# A nanobody against a YjbQ family protein, one side chain at a time

We began with a nanobody of 118 residues, modelled against a YjbQ family protein from Eubacteriales. It sat across a surface of strands, loops and helices, touching it with all three CDR loops and part of its framework.

Target sequence: MFEVIKLQTQHNRAIDVTPKIKEIIAGAGVTDGILTVSIPHTDAGLVIHSFWDPKGWDDSMEEIRRAFPSKVDYEQRTNNAHEAAAHSKAAFVGNVMSLIIKDGELLFGNSQGILFCEFNGPKNDREVHVNIM

Starting nanobody sequence: QVKLEESGGGLVQAGGSLRLSCAASGSTDSLIIVGWFRQAPGKEREFVADINLYTDSTYYADSVKGRFTIYRDNYKNTVYLQMNSLKPEDTAVYYCNALDYRDYRLYWGQGTQVTVSS

In silico complex, binder last:
Amino acid sequence: MFEVIKLQTQHNRAIDVTPKIKEIIAGAGVTDGILTVSIPHTDAGLVIHSFWDPKGWDDSMEEIRRAFPSKVDYEQRTNNAHEAAAHSKAAFVGNVMSLIIKDGELLFGNSQGILFCEFNGPKNDREVHVNIM
Amino acid sequence: QVKLEESGGGLVQAGGSLRLSCAASGSTDSLIIVGWFRQAPGKEREFVADINLYTDSTYYADSVKGRFTIYRDNYKNTVYLQMNSLKPEDTAVYYCNALDYRDYRLYWGQGTQVTVSS
């Protein structure tokens, strides 16, 4: 089964995509399986993050921004410094994950969720690809 | 659906202050990020600032950091941009937007003009 989540994103912000992925699992009627999530973007990333305190998402985005600052002189000359930093952030964060479905649900710990991290933006046409096998 | 209305723009002398408001109406209970952007004539729209309505986490463009402050009201229906130490280069149409976490849509207002005279 293949589904696409379409979303619009804010500049340098993370979005919780866990609820929509759970809806897709429920709609698929799958009891046990493997879920793959991927994004077809070079300036955004996917992470599993703690959902106990959503301020932690903002903290993580800020720490990533500090590690890949927009003001450094990049060798990449076809993009501005912000776009070049976004590519580096995305490359380190990653763009794909595999998850287990058990008894019709994501096999998650109590505080785990899935974030789409926008390292550029705002963007109108972001996609999250979901495959269930 | 969500509707956004900006207000508080106007003409101000350099060094002066303005406070912009972004008022949200409609189905606003799932709004999470509200941002301010600006566009000067002949230029591309640029990011100014945003706020997460539930964490109060803020982010500012370098060009406005230390001069502008974004904050929200207690009911999360209105977001303000306090603009201090205004410069002629701050002259632009200011737009607010809001990200809805339920439908993953970014809603935009119509804009409010800010003009900073020398």

Numbering here is sequential along each chain and follows no antibody scheme. The nanobody's CDR2 lay against target Arg13 and the helix carrying target Asp58. CDR3 ran beside the strand containing target Gln8, while framework aromatics covered target Gln10, His11 and Pro122.

Every structure and binding outcome here came from computer prediction rather than measurement. Each round made one mutation in the parent sequence, meaning the best design up to that point, and was compared with that parent.

## CDR2 and the base of CDR3

The first round put leucine in place of Thr58, a CDR2 residue that only grazed target Arg13. Computed binding went up, and Leu58 entered the parent sequence. Leucine had the same marginal contact. Elsewhere, binder Lys65 no longer sat near target Arg65, and binder Leu106 stopped resting on target Gln8. Separating like charges may have helped, but the local contacts did not explain the gain.

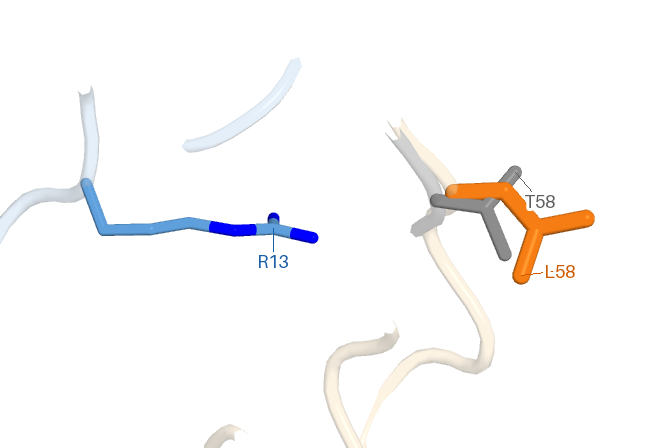
Leucine in place of Thr58 near target Arg13, with the old side chain gray, the new one orange and target residues blue. Throughout, dashed lines are the polar contacts of just the one model drawn; the description keeps to bonds found in a majority of the models.

Next came arginine in place of Ser57. This serine hydrogen-bonded to target Arg13 through both backbone and side chain, and leaned on target Asp58. Computed binding went down sharply, and the serine stayed. The variant could not be placed with confidence, so we can only infer that a long, positive side chain fitted poorly right beside a target arginine.

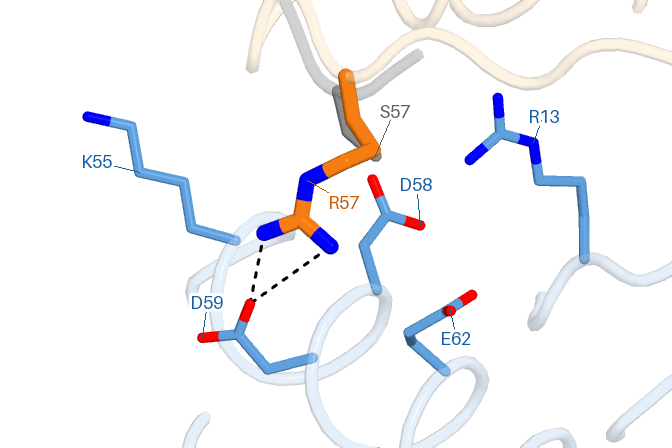
Arginine in place of Ser57, with target Arg13, Lys55, Asp58, Asp59 and Glu62.

In CDR3, round three tried asparagine in place of Leu106, which made a backbone hydrogen bond to target Gln8 and nestled against target Pro122. The mutation was computed to be strongly unfavorable and was dropped. No reliable complex emerged. A proline ring offers a nonpolar surface, and an amide was probably a poor substitute for leucine against it.

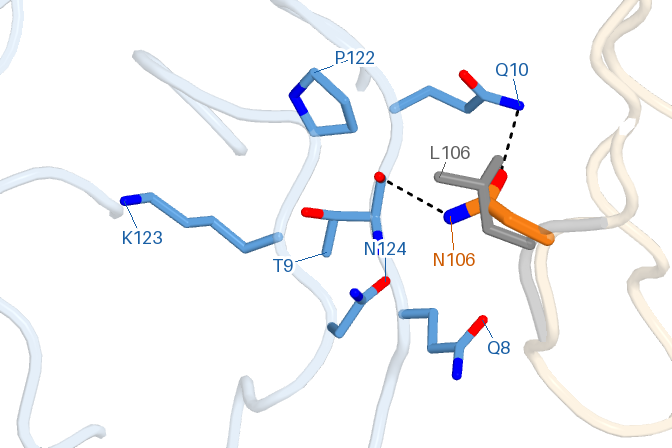
Asparagine in place of Leu106, near target Gln8, Thr9, Gln10 and Pro122.

Round four put serine in place of Thr55, which touched target Lys55 and hydrogen-bonded to target Asp58. The result was inferior by the score, so threonine remained. Serine kept both interactions, while binder Phe37 lost contact with target His11 and binder Leu106 regained target Gln8. Threonine's extra methyl group may have supplied packing or steadied the loop in a way the hydroxyl alone could not.

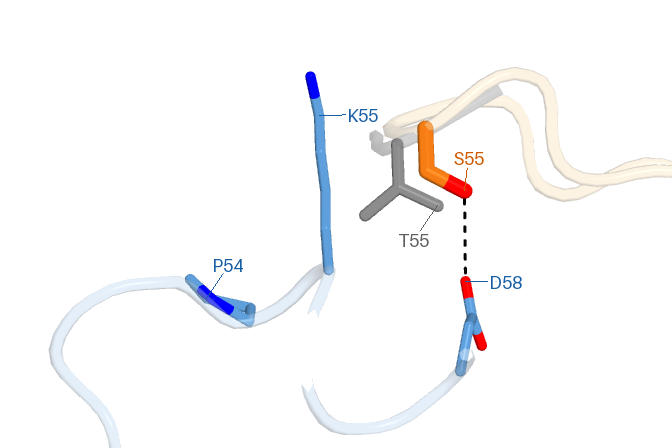
Serine in place of Thr55, beside target Pro54, Lys55 and Asp58.

Then we had phenylalanine in place of Leu58, the residue brushing target Arg13. Computed binding went down, and leucine was retained. The ring found no consistent contact with the target, although losing so faint a touch hardly accounted for the decline.

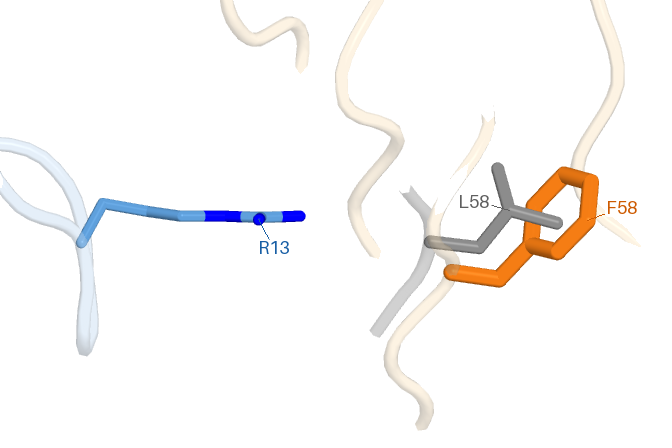
Phenylalanine in place of Leu58, shown with target Arg13.

Round six introduced tyrosine in place of Asn97, whose role at the base of CDR3 was a hydrogen bond to target Gln10. This was far inferior by the score and went no further. The prediction gave no trustworthy arrangement of the two proteins. Binder Ile33 and Phe37 also lay against that glutamine, so there may have been no room for a large ring.

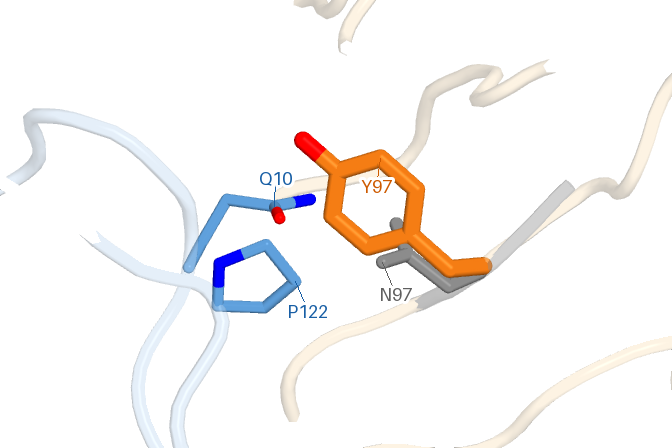
Tyrosine in place of Asn97, overlaid on the earlier design's pose, with target Gln10 and Pro122.

## The surface around target Ile15

Round seven put tyrosine in place of Ile32, a CDR1 residue with no lasting contact on the target. The mutation was computed to be favorable, and Tyr32 joined Leu58 in the parent sequence. The tyrosine hydrogen-bonded to the backbone of target Ala14. Its greater reach and polar tip probably let an idle position take part in the interface.

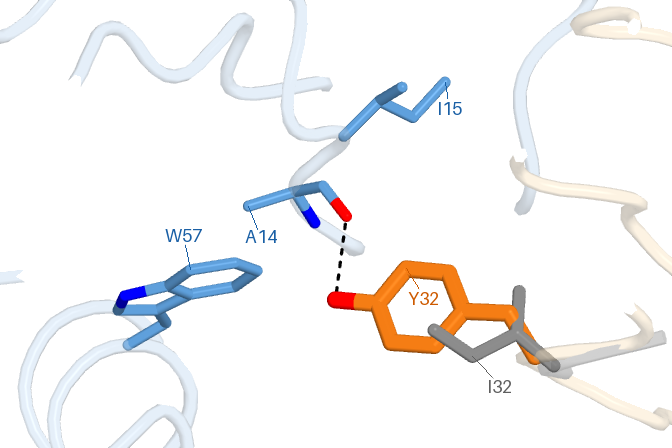
Tyrosine in place of Ile32, with target Ala14, Ile15 and Trp57.

The next mutation was leucine in place of Tyr104. This CDR3 tyrosine lay against target Ile5, Leu7, Ile15 and Lys20 and hydrogen-bonded to the backbone of target Asp16, while its own backbone paired with that of target Gln8. Computed binding went down, and tyrosine stayed.

Leucine preserved the backbone pairing and the contacts with target Leu7 and Lys20, but lost the rest. Binder Leu106 picked up target Gln8. Being hydrophobic was apparently not enough for a side chain that could neither span the patch nor offer a hydroxyl.

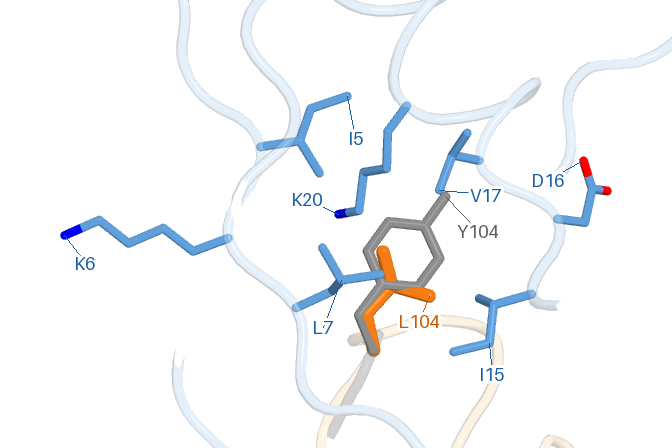
Leucine in place of Tyr104, among target Ile5, Leu7, Ile15, Asp16 and Lys20.

Round nine brought glutamine in place of Tyr101, a CDR3 residue that had no regular partner on the target. The variant was superior by the score, and Gln101 was carried forward. It lightly touched target Ile15, Asp16 and Trp57, and binder Tyr59 gained a hydrogen bond to target Arg65. A flexible polar residue may have suited this rim better, though the benefit could have been indirect.

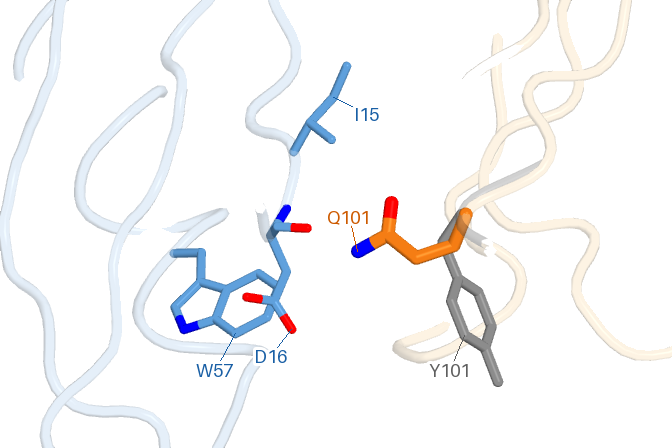
Glutamine in place of Tyr101, near target Ile15, Asp16 and Trp57.

Round ten tested arginine in place of Tyr104, which in this parent touched target Val17 as well as its earlier partners. Computed binding went down steeply, and the mutation was discarded. Arginine kept the backbone pairing and reached target Leu7, Ile15 and Lys20, and binder Leu106 again settled on target Gln8. But the contacts with target Ile5, Val17 and Asp16 disappeared, and a positive charge now sat near target Lys20. Repulsion likely added to the cost of losing the ring.

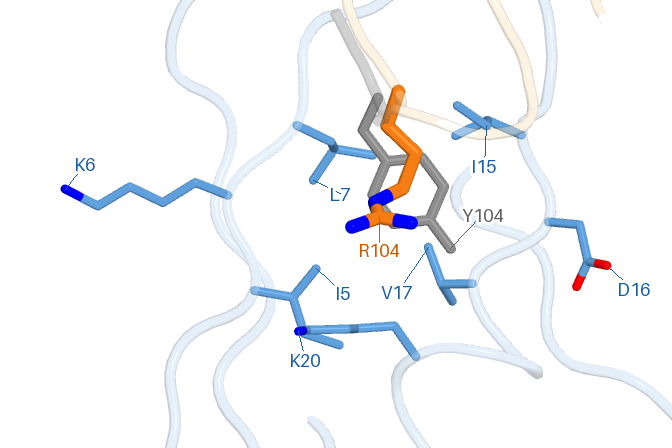
Arginine in place of Tyr104, with target Ile5, Leu7, Ile15, Asp16, Val17 and Lys20.

## The CDR2 side and the target's Gln8 strand

Round eleven put tryptophan in place of Leu58, still in glancing contact with target Arg13. Computed binding was essentially unchanged, and the parent kept leucine. Tryptophan also just skimmed that arginine. Binder Ser57 gained a hydrogen bond to target Asp58, while binder Tyr59 lost its bond to target Arg65, perhaps an even trade. Since phenylalanine had done worse in an earlier parent, size alone gave no rule here.

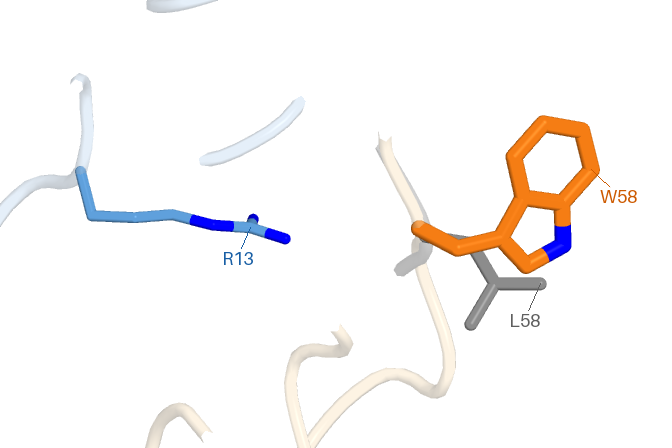
Tryptophan in place of Leu58, beside target Arg13.

Next was glycine in place of Thr55, which now rested on target Pro54 and Lys55 and bonded to target Asp58. This was computed to be highly unfavorable and was not kept. Glycine held no stable contact, and the surrounding interactions rearranged. Binder Tyr32 switched its hydrogen bond from target Ala14 to target Asp58, while target Lys55 gained packing from binder Tyr54 and a salt bridge with binder Asp56. Those new contacts did not compensate, suggesting that threonine had helped hold the loop in position.

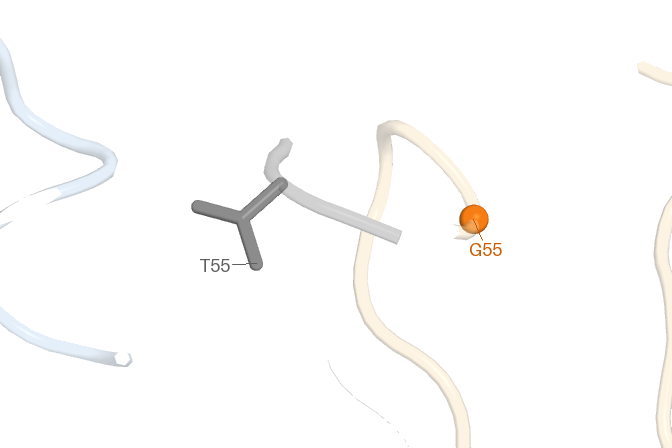
Glycine in place of Thr55, with the old binder overlaid on the new pose and no target residue near enough to draw.

Round thirteen tried isoleucine in place of Leu106, the residue touching target Pro122 and bonded through its backbone to target Gln8. It was inferior by the score, so leucine remained. Isoleucine kept the bond but lay against target Gln8, Thr9 and Gln10 instead of the proline. Target Gln10 also gained binder Leu99 as a neighbor and lost binder Phe37. Branching closer to the backbone seemingly steered the side chain away from a useful contact.

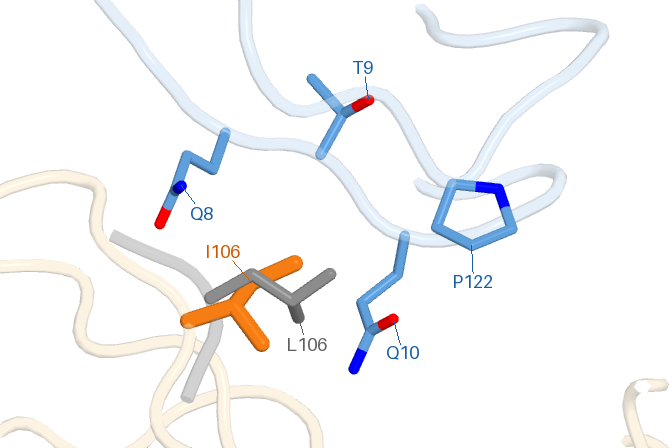
Isoleucine in place of Leu106, with target Gln8, Thr9, Gln10 and Pro122.

Then came glycine in place of Tyr104, the ring that covered the patch around target Ile15 and bonded to target Asp16. Computed binding went down a long way, and the parent stood. Only the backbone pairing with target Gln8 survived at this position. Elsewhere, binder Ser57 bonded to target Asp58, and binder Lys65 approached the like-charged target Arg65. All three replacements of Tyr104 kept the pairing and still lost ground, which pointed to the side chain as what they were missing.

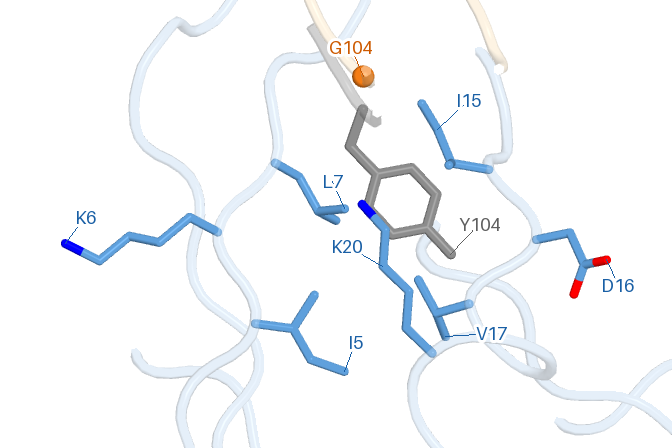
Glycine in place of Tyr104, shown with target Ile5, Leu7, Ile15, Asp16, Val17 and Lys20.

## Around target Arg13, Gln8 and Asp58

Round fifteen put valine in place of Ile33, which sat against target Gln10 and Arg13. The two designs were about level by the score, and isoleucine stayed. Valine maintained both contacts, although binder Ser57 lost a hydrogen bond to target Arg13. The shorter branched side chain apparently covered enough of the same surface.

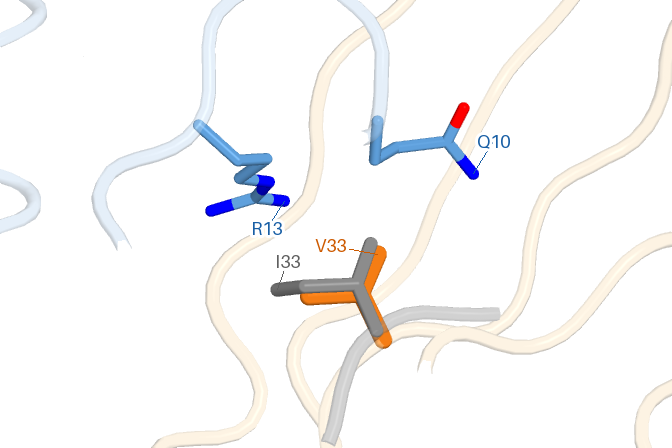
Valine in place of Ile33, next to target Gln10 and Arg13.

The following mutation was glycine in place of Asp50, which formed a salt bridge with target Arg13. It was computed to be severely unfavorable, and aspartate was retained. The model could not settle on a dependable placement. Removing the carboxylate plausibly left the target arginine without a countercharge amid the binder residues around it, and glycine may also have loosened the local structure.

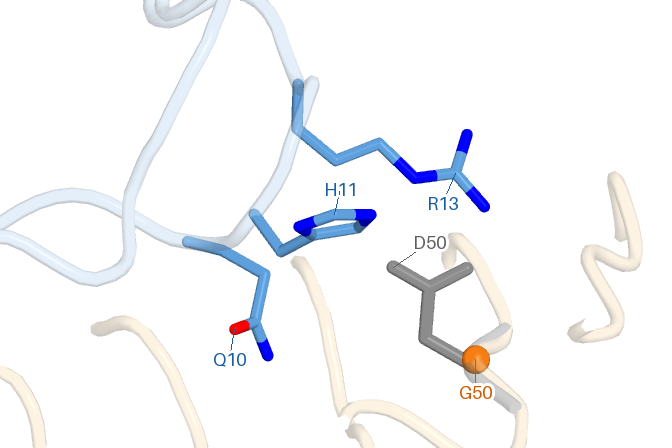
Glycine in place of Asp50, overlaid on the earlier design's pose, with target Gln10, His11 and Arg13.

Round seventeen placed lysine in place of Arg105, a CDR3 residue that scarcely reached target Gln8. Computed binding held about steady, and the parent kept arginine. Lysine made the same faint contact, so exchanging one positive side chain for another probably changed little that the target encountered.

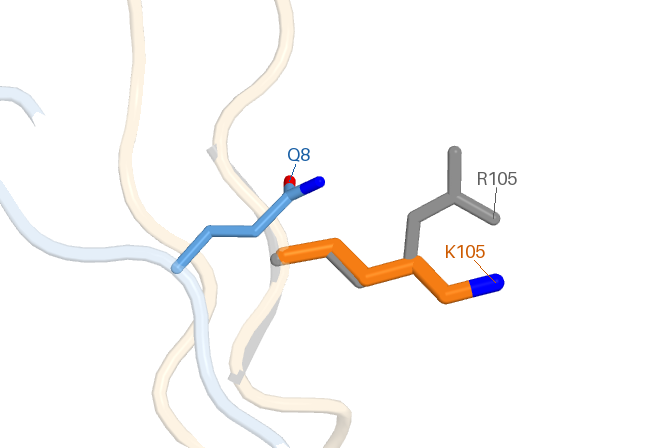
Lysine in place of Arg105, near target Gln8.

Round eighteen tried asparagine in place of Thr55, the neighbor of target Pro54 and Lys55 and hydrogen-bond partner of target Asp58. Computed binding went down, leaving threonine in the parent. Asparagine kept the bond and the lysine contact but missed the proline. As with serine, retaining the hydrogen bond seemed to cost less than glycine did, without replacing threonine's compact, branched shape.

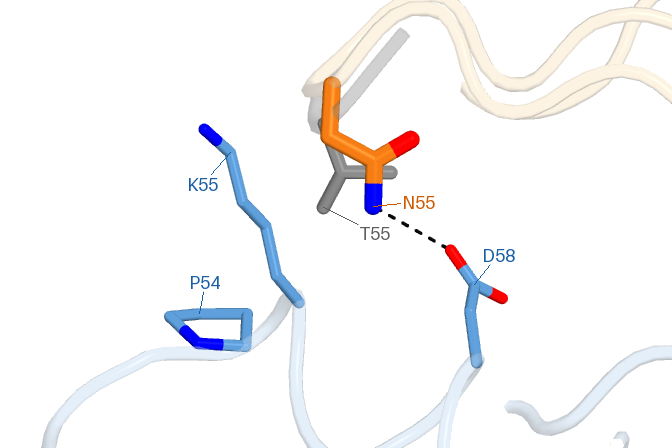
Asparagine in place of Thr55, with target Pro54, Lys55 and Asp58.

## The interface as a whole

The best design overall carried leucine in place of Thr58, tyrosine in place of Ile32 and glutamine in place of Tyr101. It was far superior to the start by the score, and its interface was predicted with moderate confidence.

Final nanobody sequence: QVKLEESGGGLVQAGGSLRLSCAASGSTDSLYIVGWFRQAPGKEREFVADINLYTDSLYYADSVKGRFTIYRDNYKNTVYLQMNSLKPEDTAVYYCNALDQRDYRLYWGQGTQVTVSS

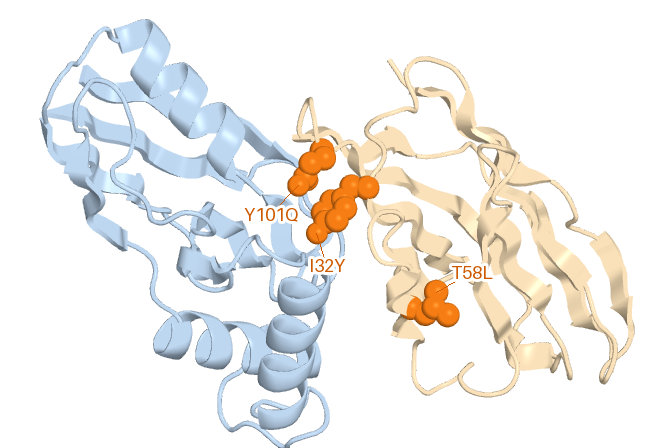
The whole final complex, with the target pale blue, the binder pale orange and the side chains that differ from the start as orange spheres.

So what did this target want from a binder? In CDR3, the predictions favored tyrosine at position 104, spanning the nonpolar patch around target Ile15 and bonding to the backbone of target Asp16. They also favored leucine at 106 against target Pro122, and a compact, polar asparagine at 97 for target Gln10. In CDR2, they favored an acidic Asp50 and a small Ser57 around target Arg13, with Thr55 offering both packing and a hydrogen bond to the target helix.

The predicted gains came at binder positions that had made little contact: a tyrosine at 32 reaching the target backbone, a glutamine at 101 and, for unclear reasons, a leucine at 58. Binder positions 33 and 105 tolerated conservative mutations. The predictions argued against arginine at binder positions 57 or 104, beside the target's own positive charges, against a bulky ring at 97 or an amide at 106, and against glycine at 50, 55 or 104. At 55 and 106, even close chemical relatives lowered computed binding, so side-chain shape appeared to matter along with chemistry.